# Shaping a helical minibinder against a DUF1440 protein

The target is a DUF1440 domain-containing protein from Bacteroidota, possibly one domain of it: MKYGKEIAIGIASGLFASWIKSLVEPPLQELGEKIWKPTPEQKLLYGADVNGHPENMPPAVLVAETKSLVSKKPMTKSQRITSLKIVHYVFGAAIGVGYAIAAKKSKAVSSAEGIPAGIAVWTLTHGTTLPAMGMQGKVRQMPKAWHVWEFGSHIIFGGALEACRKILNHLPDCSAKKK

The starting design is a 94-residue minibinder: GERDKEIIKLSKEILALAKKDRKEGLSKKEFKELLEKVGKLAKLAKGRLSKEMAEDLFEDAKKFKGSKLIRGIINHRLELFSEFIIKRDEAALQ

Predicted starting complex, target first:
């Protein structure tokens, strides 16, 4: 298969970067909100409160409303939170695959330690499509703290993505049965 | 006062319509009523919600009335904000 190595590396690095992002978001939100406390109304915006209302993050909203097209049984809060986690890692793996393939085609894609890739992902999701679909509050409405933790976590995602990709590309090919 | 009572009344009516739309759907007349009530709430709630939040909620509800997926998303947002307003403002009146 063309790009078989990049697909494997992309999945692994995307999953790793998603895991790192999930570890850093809660403390970044706590830190940002100590400095810029959101209003209670802002906390109701989709995407505004990963710590207190993970069931209202855009991936959870997307799964819940898509399911409602084929079923009248509403998703529970716990089911929405589980769907958030699943989509988070599935999307991260998909981004990792696209990134690894694109980085093989062009060194510019992986420049500046993957930070531009993280910014691009944020821009194409939280900066544009998610608010345009109503799955997130408008960027200008979101708490100031949200800009720190959501944008900052995507910078970290991009860095983790490239760091992992670089490490995996330097591993020896250990296919013992290639004869 | 009277403005507070009207905001609570509108929020309860919006909540009921949004829940009905999610459960069984609204007629064209009922959906038009929902949009009109959201617009009225946005005007009355100016100073309690940011102007941009209220107007964007109304415009989002109006723009996406044709898509079932987006309509469900907007209805859930309407439920969350309506429930918040009812809880906050009823407590303030008591």
């Amino acid at each position: 298969m063309k790009y078989g190595k990049e697909i494997a590396i992309g999945i692994a690095s995307g999953l790793f970067a998603s895991w790192i992002k999930s570890l850093v978001e809660p403390p970044l939100q706590e830190l940002g909100e100590k400095i810029w406390k959101p209003t209670p109304e802002q906390k109701l915006l989709y995407g505004a409160d990963v710590n207190g209302h993970p069931e209202n993050m855009p991936p959870a909203v997307l799964v819940a409303e898509t399911k409602s097209l084929v079923s009248k049984k509403p998703m529970t809060k716990s089911q929405r939170i589980t769907s958030l986690k699943i989509v988070h890692y599935v999307f991260g793996a998909a981004i990792g695959v696209g990134y690894a393939i694109a980085a093989k085609k062009s060194k510019a894609v992986s420049s500046a330690e993957g930070i531009p890739a993280g910014i691009a992902v944020w821009t194409l999701t939280h900066g544009t499509t998610l608010p345009a679909m109503g799955m997130q509050g408008k960027v200008r409405q979101m708490p100031k703290a949200w800009h720190v933790w959501e944008f900052g976590s995507h910078i970290i995602f991009g860095g983790a993505l490239e760091a992992c990709r670089k490490i995996l590309n330097h591993l020896p090919d250990c296919s013992a049965k290639k004869k | 006062g009277e403005r507070d009572k009207e905001i609570i009344k509108l929020s309860k009516e919006i909540l009921a319509l949004a829940k009905k739309d999610r459960k069984e759907g609204l007629s064209k007349k009922e959906f038009k009523e929902l949009l009109e009530k959201v617009g009225k709430l946005a005007k009355l709630a100016k100073g309690r919600l940011s102007k941009e939040m209220a107007e964007d909620l109304f415009e989002d509800a109006k723009k996406f009335k044709g898509s079932k997926l987006i309509r469900g998303i907007i209805n859930h947002r309407l439920e969350l904000f309506s429930e918040f307003i009812i809880k906050r403002d009823e407590a303030a009146l008591q």

The site combines nonpolar target residues (L44, L45, Y46, V61, M133, M135) with charged ones (E41, E65, K138, R140). The binder meets it mainly through helices 3 and 4.

All structures and binding effects described here come from computational prediction, not from experiment. Each candidate is built on and compared with the template, the best design so far, and its mutations are carried forward only if it replaces that template.

## H76W and F84H

In helix 4, binder H76 hydrogen-bonds to and rests against target Y46, while binder F84 covers target P40, E41 and L44. The double mutation is predicted to destabilize the complex. No reliable binding geometry emerges; tryptophan may be too bulky, or histidine too polar for the patch.

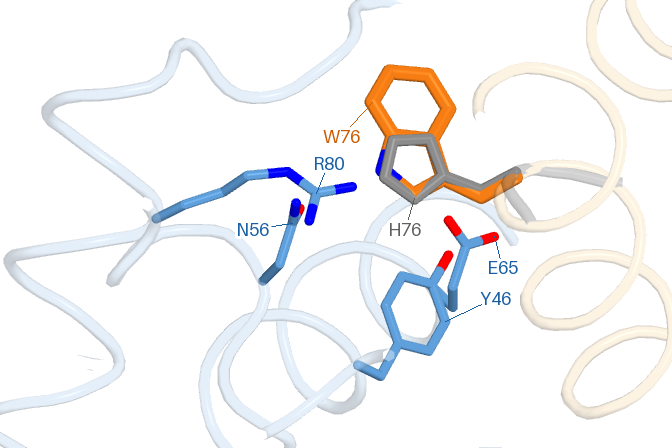
H76W is shown with the old side chain gray, the new one orange, and target Y46, N56, E65 and R80 blue. Dashes in these pictures mark polar contacts in a single prediction; a bond that most other predictions lack is treated as absent in the text.

## R77F

Binder R77 lies against target Y46. Phenylalanine here is strongly disfavored by the calculation. The binder cannot be placed with confidence, suggesting that a rigid ring cannot substitute for arginine's flexible stem and polar tip.

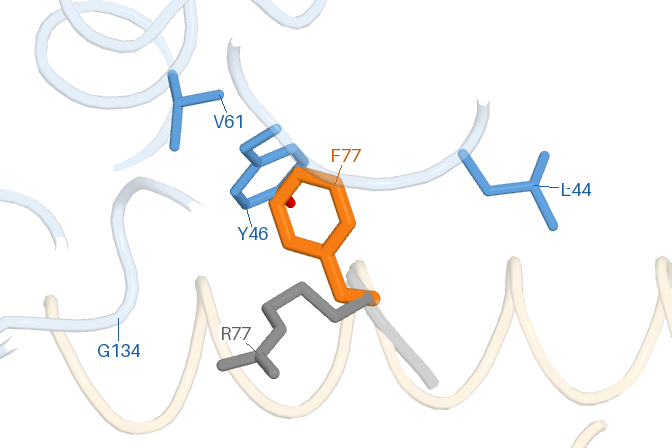
R77F is overlaid on the template's pose, with target L44, Y46, V61 and G134.

## D56F and D60L

In helix 3, binder D56 forms a salt bridge with target R140, hydrogen-bonds to Q141 and touches K138; binder D60 pairs with that lysine. Making both hydrophobic is expected to reduce affinity sharply. The docking becomes uncertain, plausibly because a basic patch loses its acidic partners.

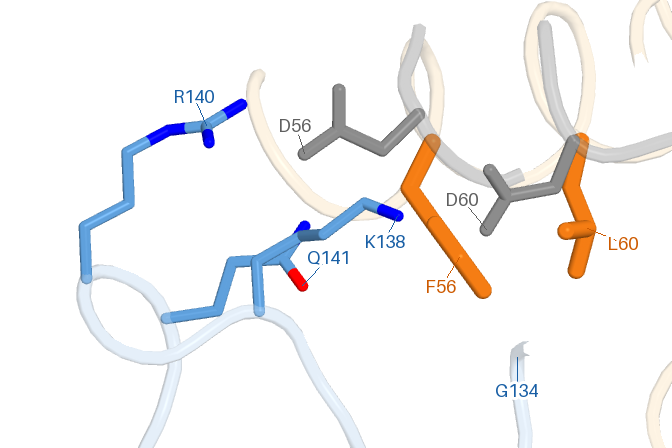
D56F and D60L are overlaid on the template's pose, with target G134, K138, R140 and Q141.

## E36D and L69F

Binder E36, in helix 2, has no consistent target contact, and binder L69, in helix 4, leans on target E65. The pair is predicted to stabilize the complex, and this candidate becomes the template.

D36 stays off the interface, while F69 reaches target L62, E65 and T66. Binder K68 now meets target L69, although binder I73 leaves target M135. The broader ring may account for the gain, but neither mutation is tested alone.

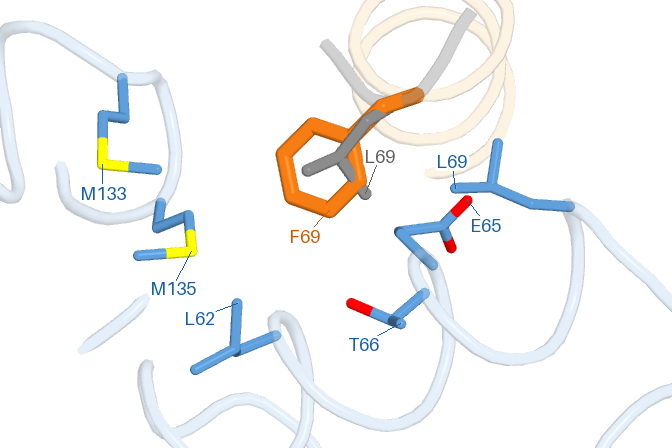
Binder L69F appears with target L62, E65, T66, L69, M133 and M135.

## E52D and H76R

Binder E52, in helix 3, touches target Q141, and binder H76 engages target Y46. Mutating both is expected to hurt. D52 bonds to target R140 and Q141. R76 still touches target Y46, but hydrogen-bonds to N56 instead and approaches R80, where repulsion between positive charges may outweigh the new bonds.

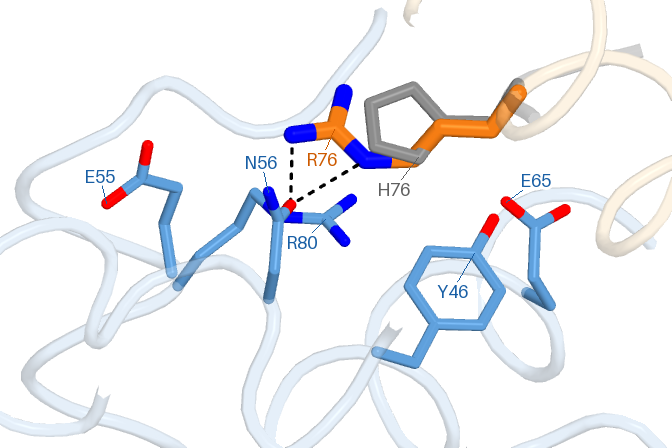
H76R appears with target Y46, E55, N56, E65 and R80.

## L49V and F69S

Binder L49, in helix 3, grazes target E41, while binder F69 spans target L62, E65 and T66. This candidate is predicted to destabilize the complex severely.

V49 and binder S50 engage target E41, and binder I73 regains target M135, but S69 touches only target L69. The loss of nonpolar bulk at binder position 69 is a likely cause.

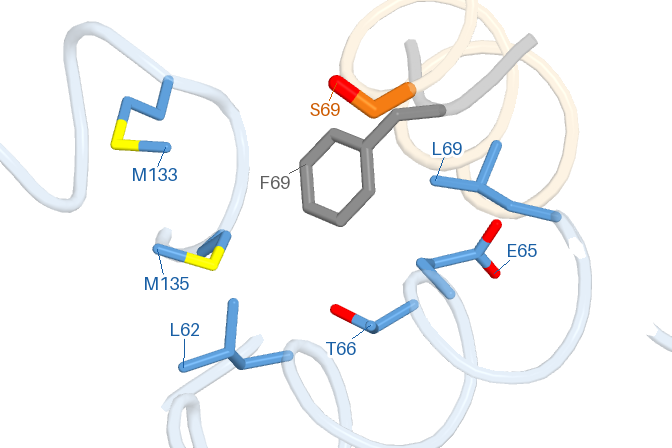
Binder F69S appears with target L62, E65, T66, L69, M133 and M135.

## R77E and F81V

Binder R77 and F81, a turn apart in helix 4, contact target Y46 and L44 respectively. The calculation heavily disfavors these mutations. It yields no trustworthy arrangement, and the charge reversal, the smaller side chain or both could be responsible.

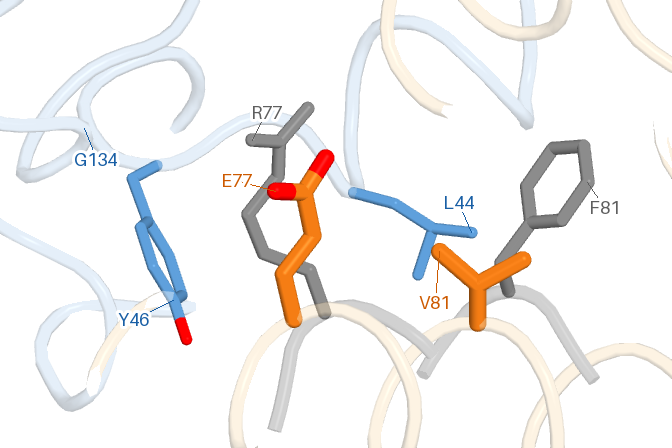
R77E and F81V appear with target L44, Y46 and G134.

## L80M

Binder L80, in helix 4, only brushes target L44, Y46 and N56. Methionine is expected to reduce affinity. It sits more closely against those residues, and binder F69 gains target L69, so the contacts do not explain the result.

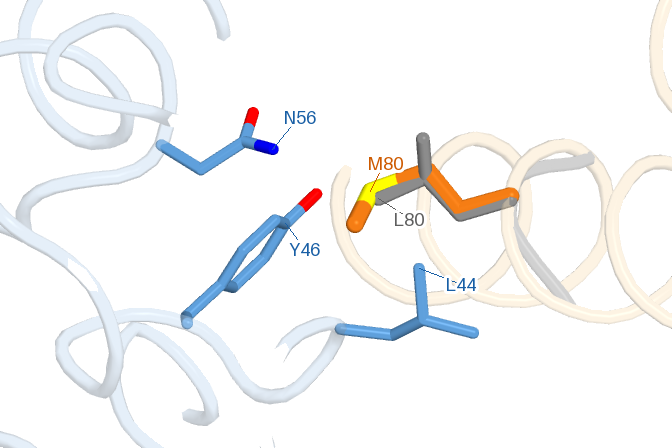
L80M appears with target L44, Y46 and N56.

## M53I and F69L

Binder M53, in helix 3, rests on target E41 and L45. Binder F69, against target L62, E65 and T66, reverts to leucine. The combination is expected to enhance affinity and becomes the template.

I53 keeps the same partners, and binder L69 touches target E65, T66 and L69. Binder L49 settles onto target E41, Q42 and Q141, while binder I73 loses target G134. Isoleucine may seat helix 3 better, though its contribution is not isolated.

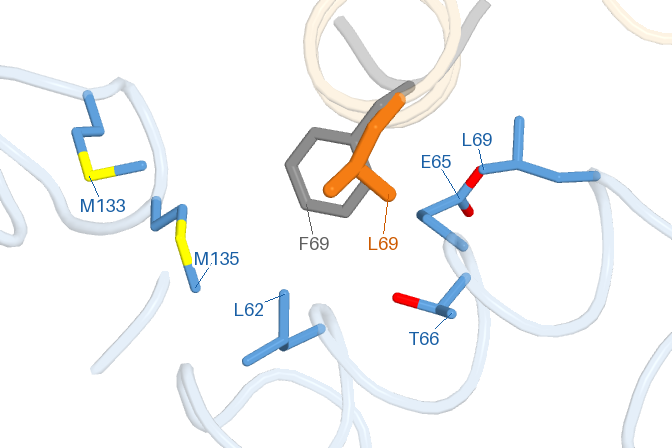
Binder F69L appears with target L62, E65, T66, L69, M133 and M135.

## I73Y

Binder I73, in helix 4, nestles among target Y46, V61, E65 and M135, with a backbone hydrogen bond to Y46. Tyrosine is disfavored by the calculation. It keeps that bond but trades packing against Y46 for G134, and binder F64 loses target M133. The larger ring probably fits less well.

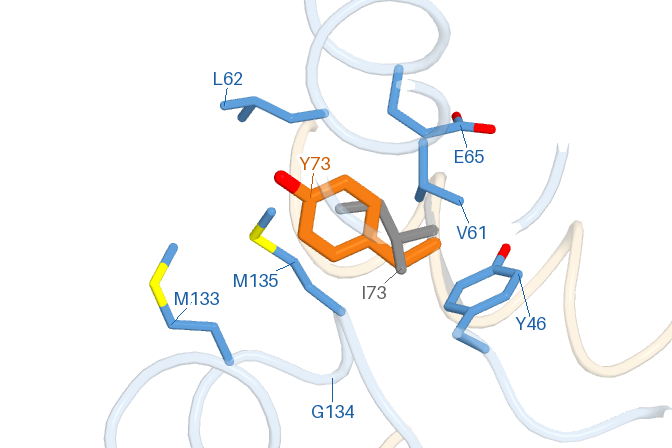
I73Y appears with target Y46, V61, L62, E65, M133, G134 and M135.

## R77Q

In this template, binder R77 touches target Y46 and G134 and hydrogen-bonds to the G134 backbone. Glutamine is predicted to destabilize the complex.

Q77 retains only Y46. Other contacts come and go, with binder I73 losing its backbone bond to target Y46 and binder H76 gaining a bond to target E65. Arginine's reach and hydrogen-bond donors seem important, consistent with the phenylalanine and glutamate candidates.

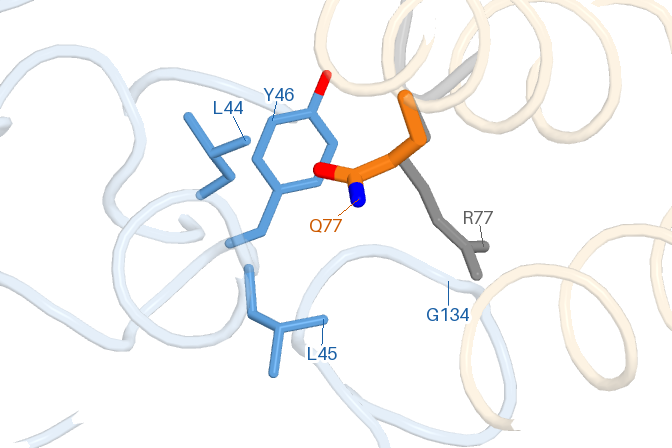
R77Q appears with target L44, L45, Y46 and G134.

## K63W

Binder K63, in helix 3, makes only glancing contact with target A132. Tryptophan is expected to hurt badly. It finds no lasting partner, binder F64 loses target M133, and binder R77 loses its bond to target G134. The bulky ring may disturb the fit along this stretch.

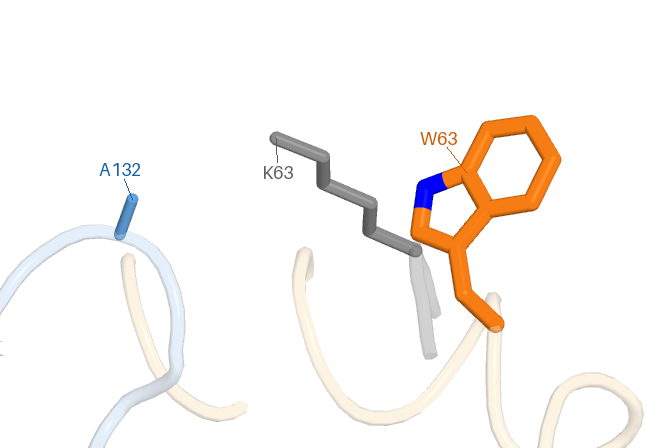
K63W appears with target A132.

## I85L

Binder I85, in helix 4, has no persistent target contact. Leucine is favored by the calculation and joins the template. It too stays off the target, but binder D56 gains a salt bridge with target K138. The effect is presumably indirect, perhaps through leucine's greater helix propensity or altered internal packing.

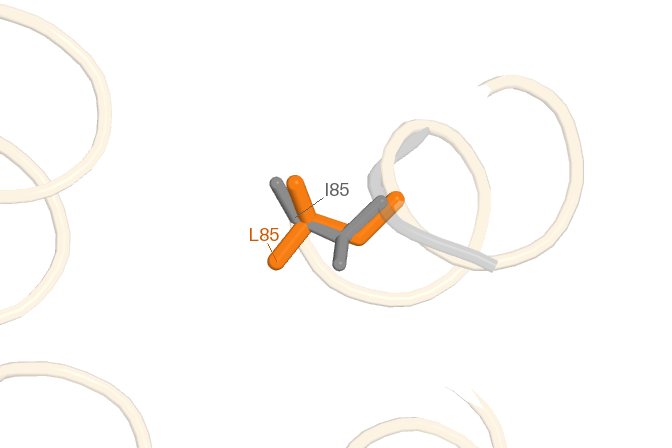
I85L is shown with no target residue near enough to draw.

## G1D and I53Q

Binder G1, at the N-terminus, makes no regular target contact, whereas binder I53 lies on target L45. Together the mutations are expected to reduce affinity greatly. No dependable binding mode is found, possibly because a polar amide suits L45 poorly, although G1D may contribute.

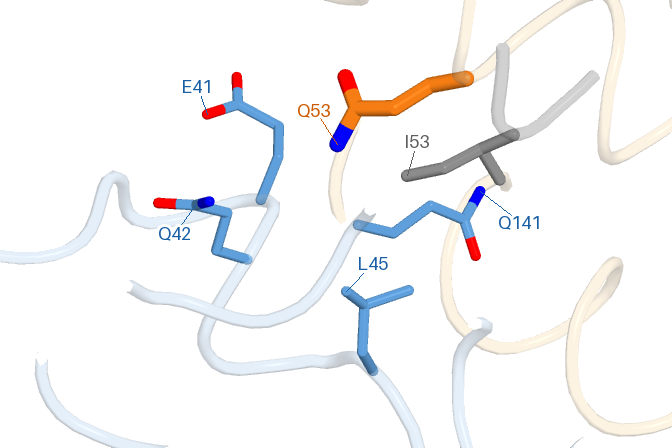
I53Q appears with target E41, Q42, L45 and Q141.

## R22A and K68Y

Binder R22, in helix 1, forms a salt bridge with target E65, and binder K68, in helix 4, skims target L69. This pair is predicted to destabilize the complex markedly. Y68 rests on target L69, but A22 has no stable partner, so the added packing probably cannot repay the lost ion pair.

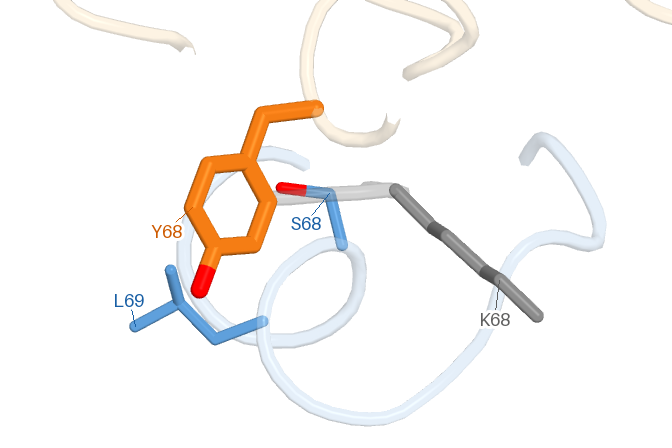
K68Y appears with target S68 and L69, with the template overlaid on the new pose.

## L69Y and H76Y

Binder L69 contacts target E65 and T66, and binder H76 bonds to target Y46. Tyrosine at both positions is strongly disfavored by the calculation.

The binder shifts, leaving Y69 just within reach of target S68 and L69, and Y76 against target E55. Binder R22, K23 and D56 lose their bonds to target E65, K72 and K138 respectively. One or both rings may not fit the original arrangement.

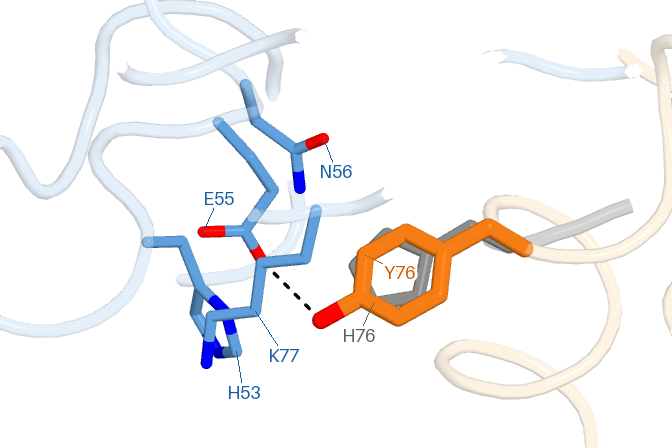
H76Y appears with target H53, E55, N56 and K77, with the template overlaid on the new pose.

## The final design and what the target prefers

The best design carries E36D, M53I and I85L: GERDKEIIKLSKEILALAKKDRKEGLSKKEFKELLDKVGKLAKLAKGRLSKEIAEDLFEDAKKFKGSKLIRGIINHRLELFSEFLIKRDEAALQ

The calculation favors it greatly over the start and models its interface with confidence.

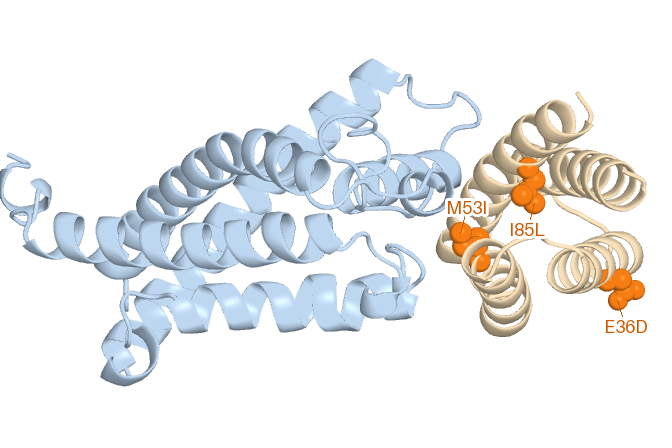
The final complex has the target in pale blue, the binder in pale orange, and side chains that differ from the start as orange spheres.

The predictions favor a binder centered on target Y46, with isoleucine at 73, a compact hydrogen-bonding histidine at 76, and arginine at 77 to reach the target G134 backbone. Nonpolar binder residues extend this core: leucine or phenylalanine at 69 against target E65 and T66, L49 against E41, Q42 and Q141, I53 on L45, and F84 over P40, E41 and L44.

The favored design also matches charges, pairing binder R22, D56 and R88 with target E65, K138 and E41, although R88 is never varied. Leucine is preferred over methionine at 80 and over isoleucine at 85.

The predictions argue against bulky aromatics at binder positions 63, 73 and 77. With less certainty, since the evidence comes from paired mutations, they also discourage larger side chains at 76, polar ones at 53 and 69, and removing the charges at 22, 56 and 60. Added contact alone is no assurance of better predicted binding.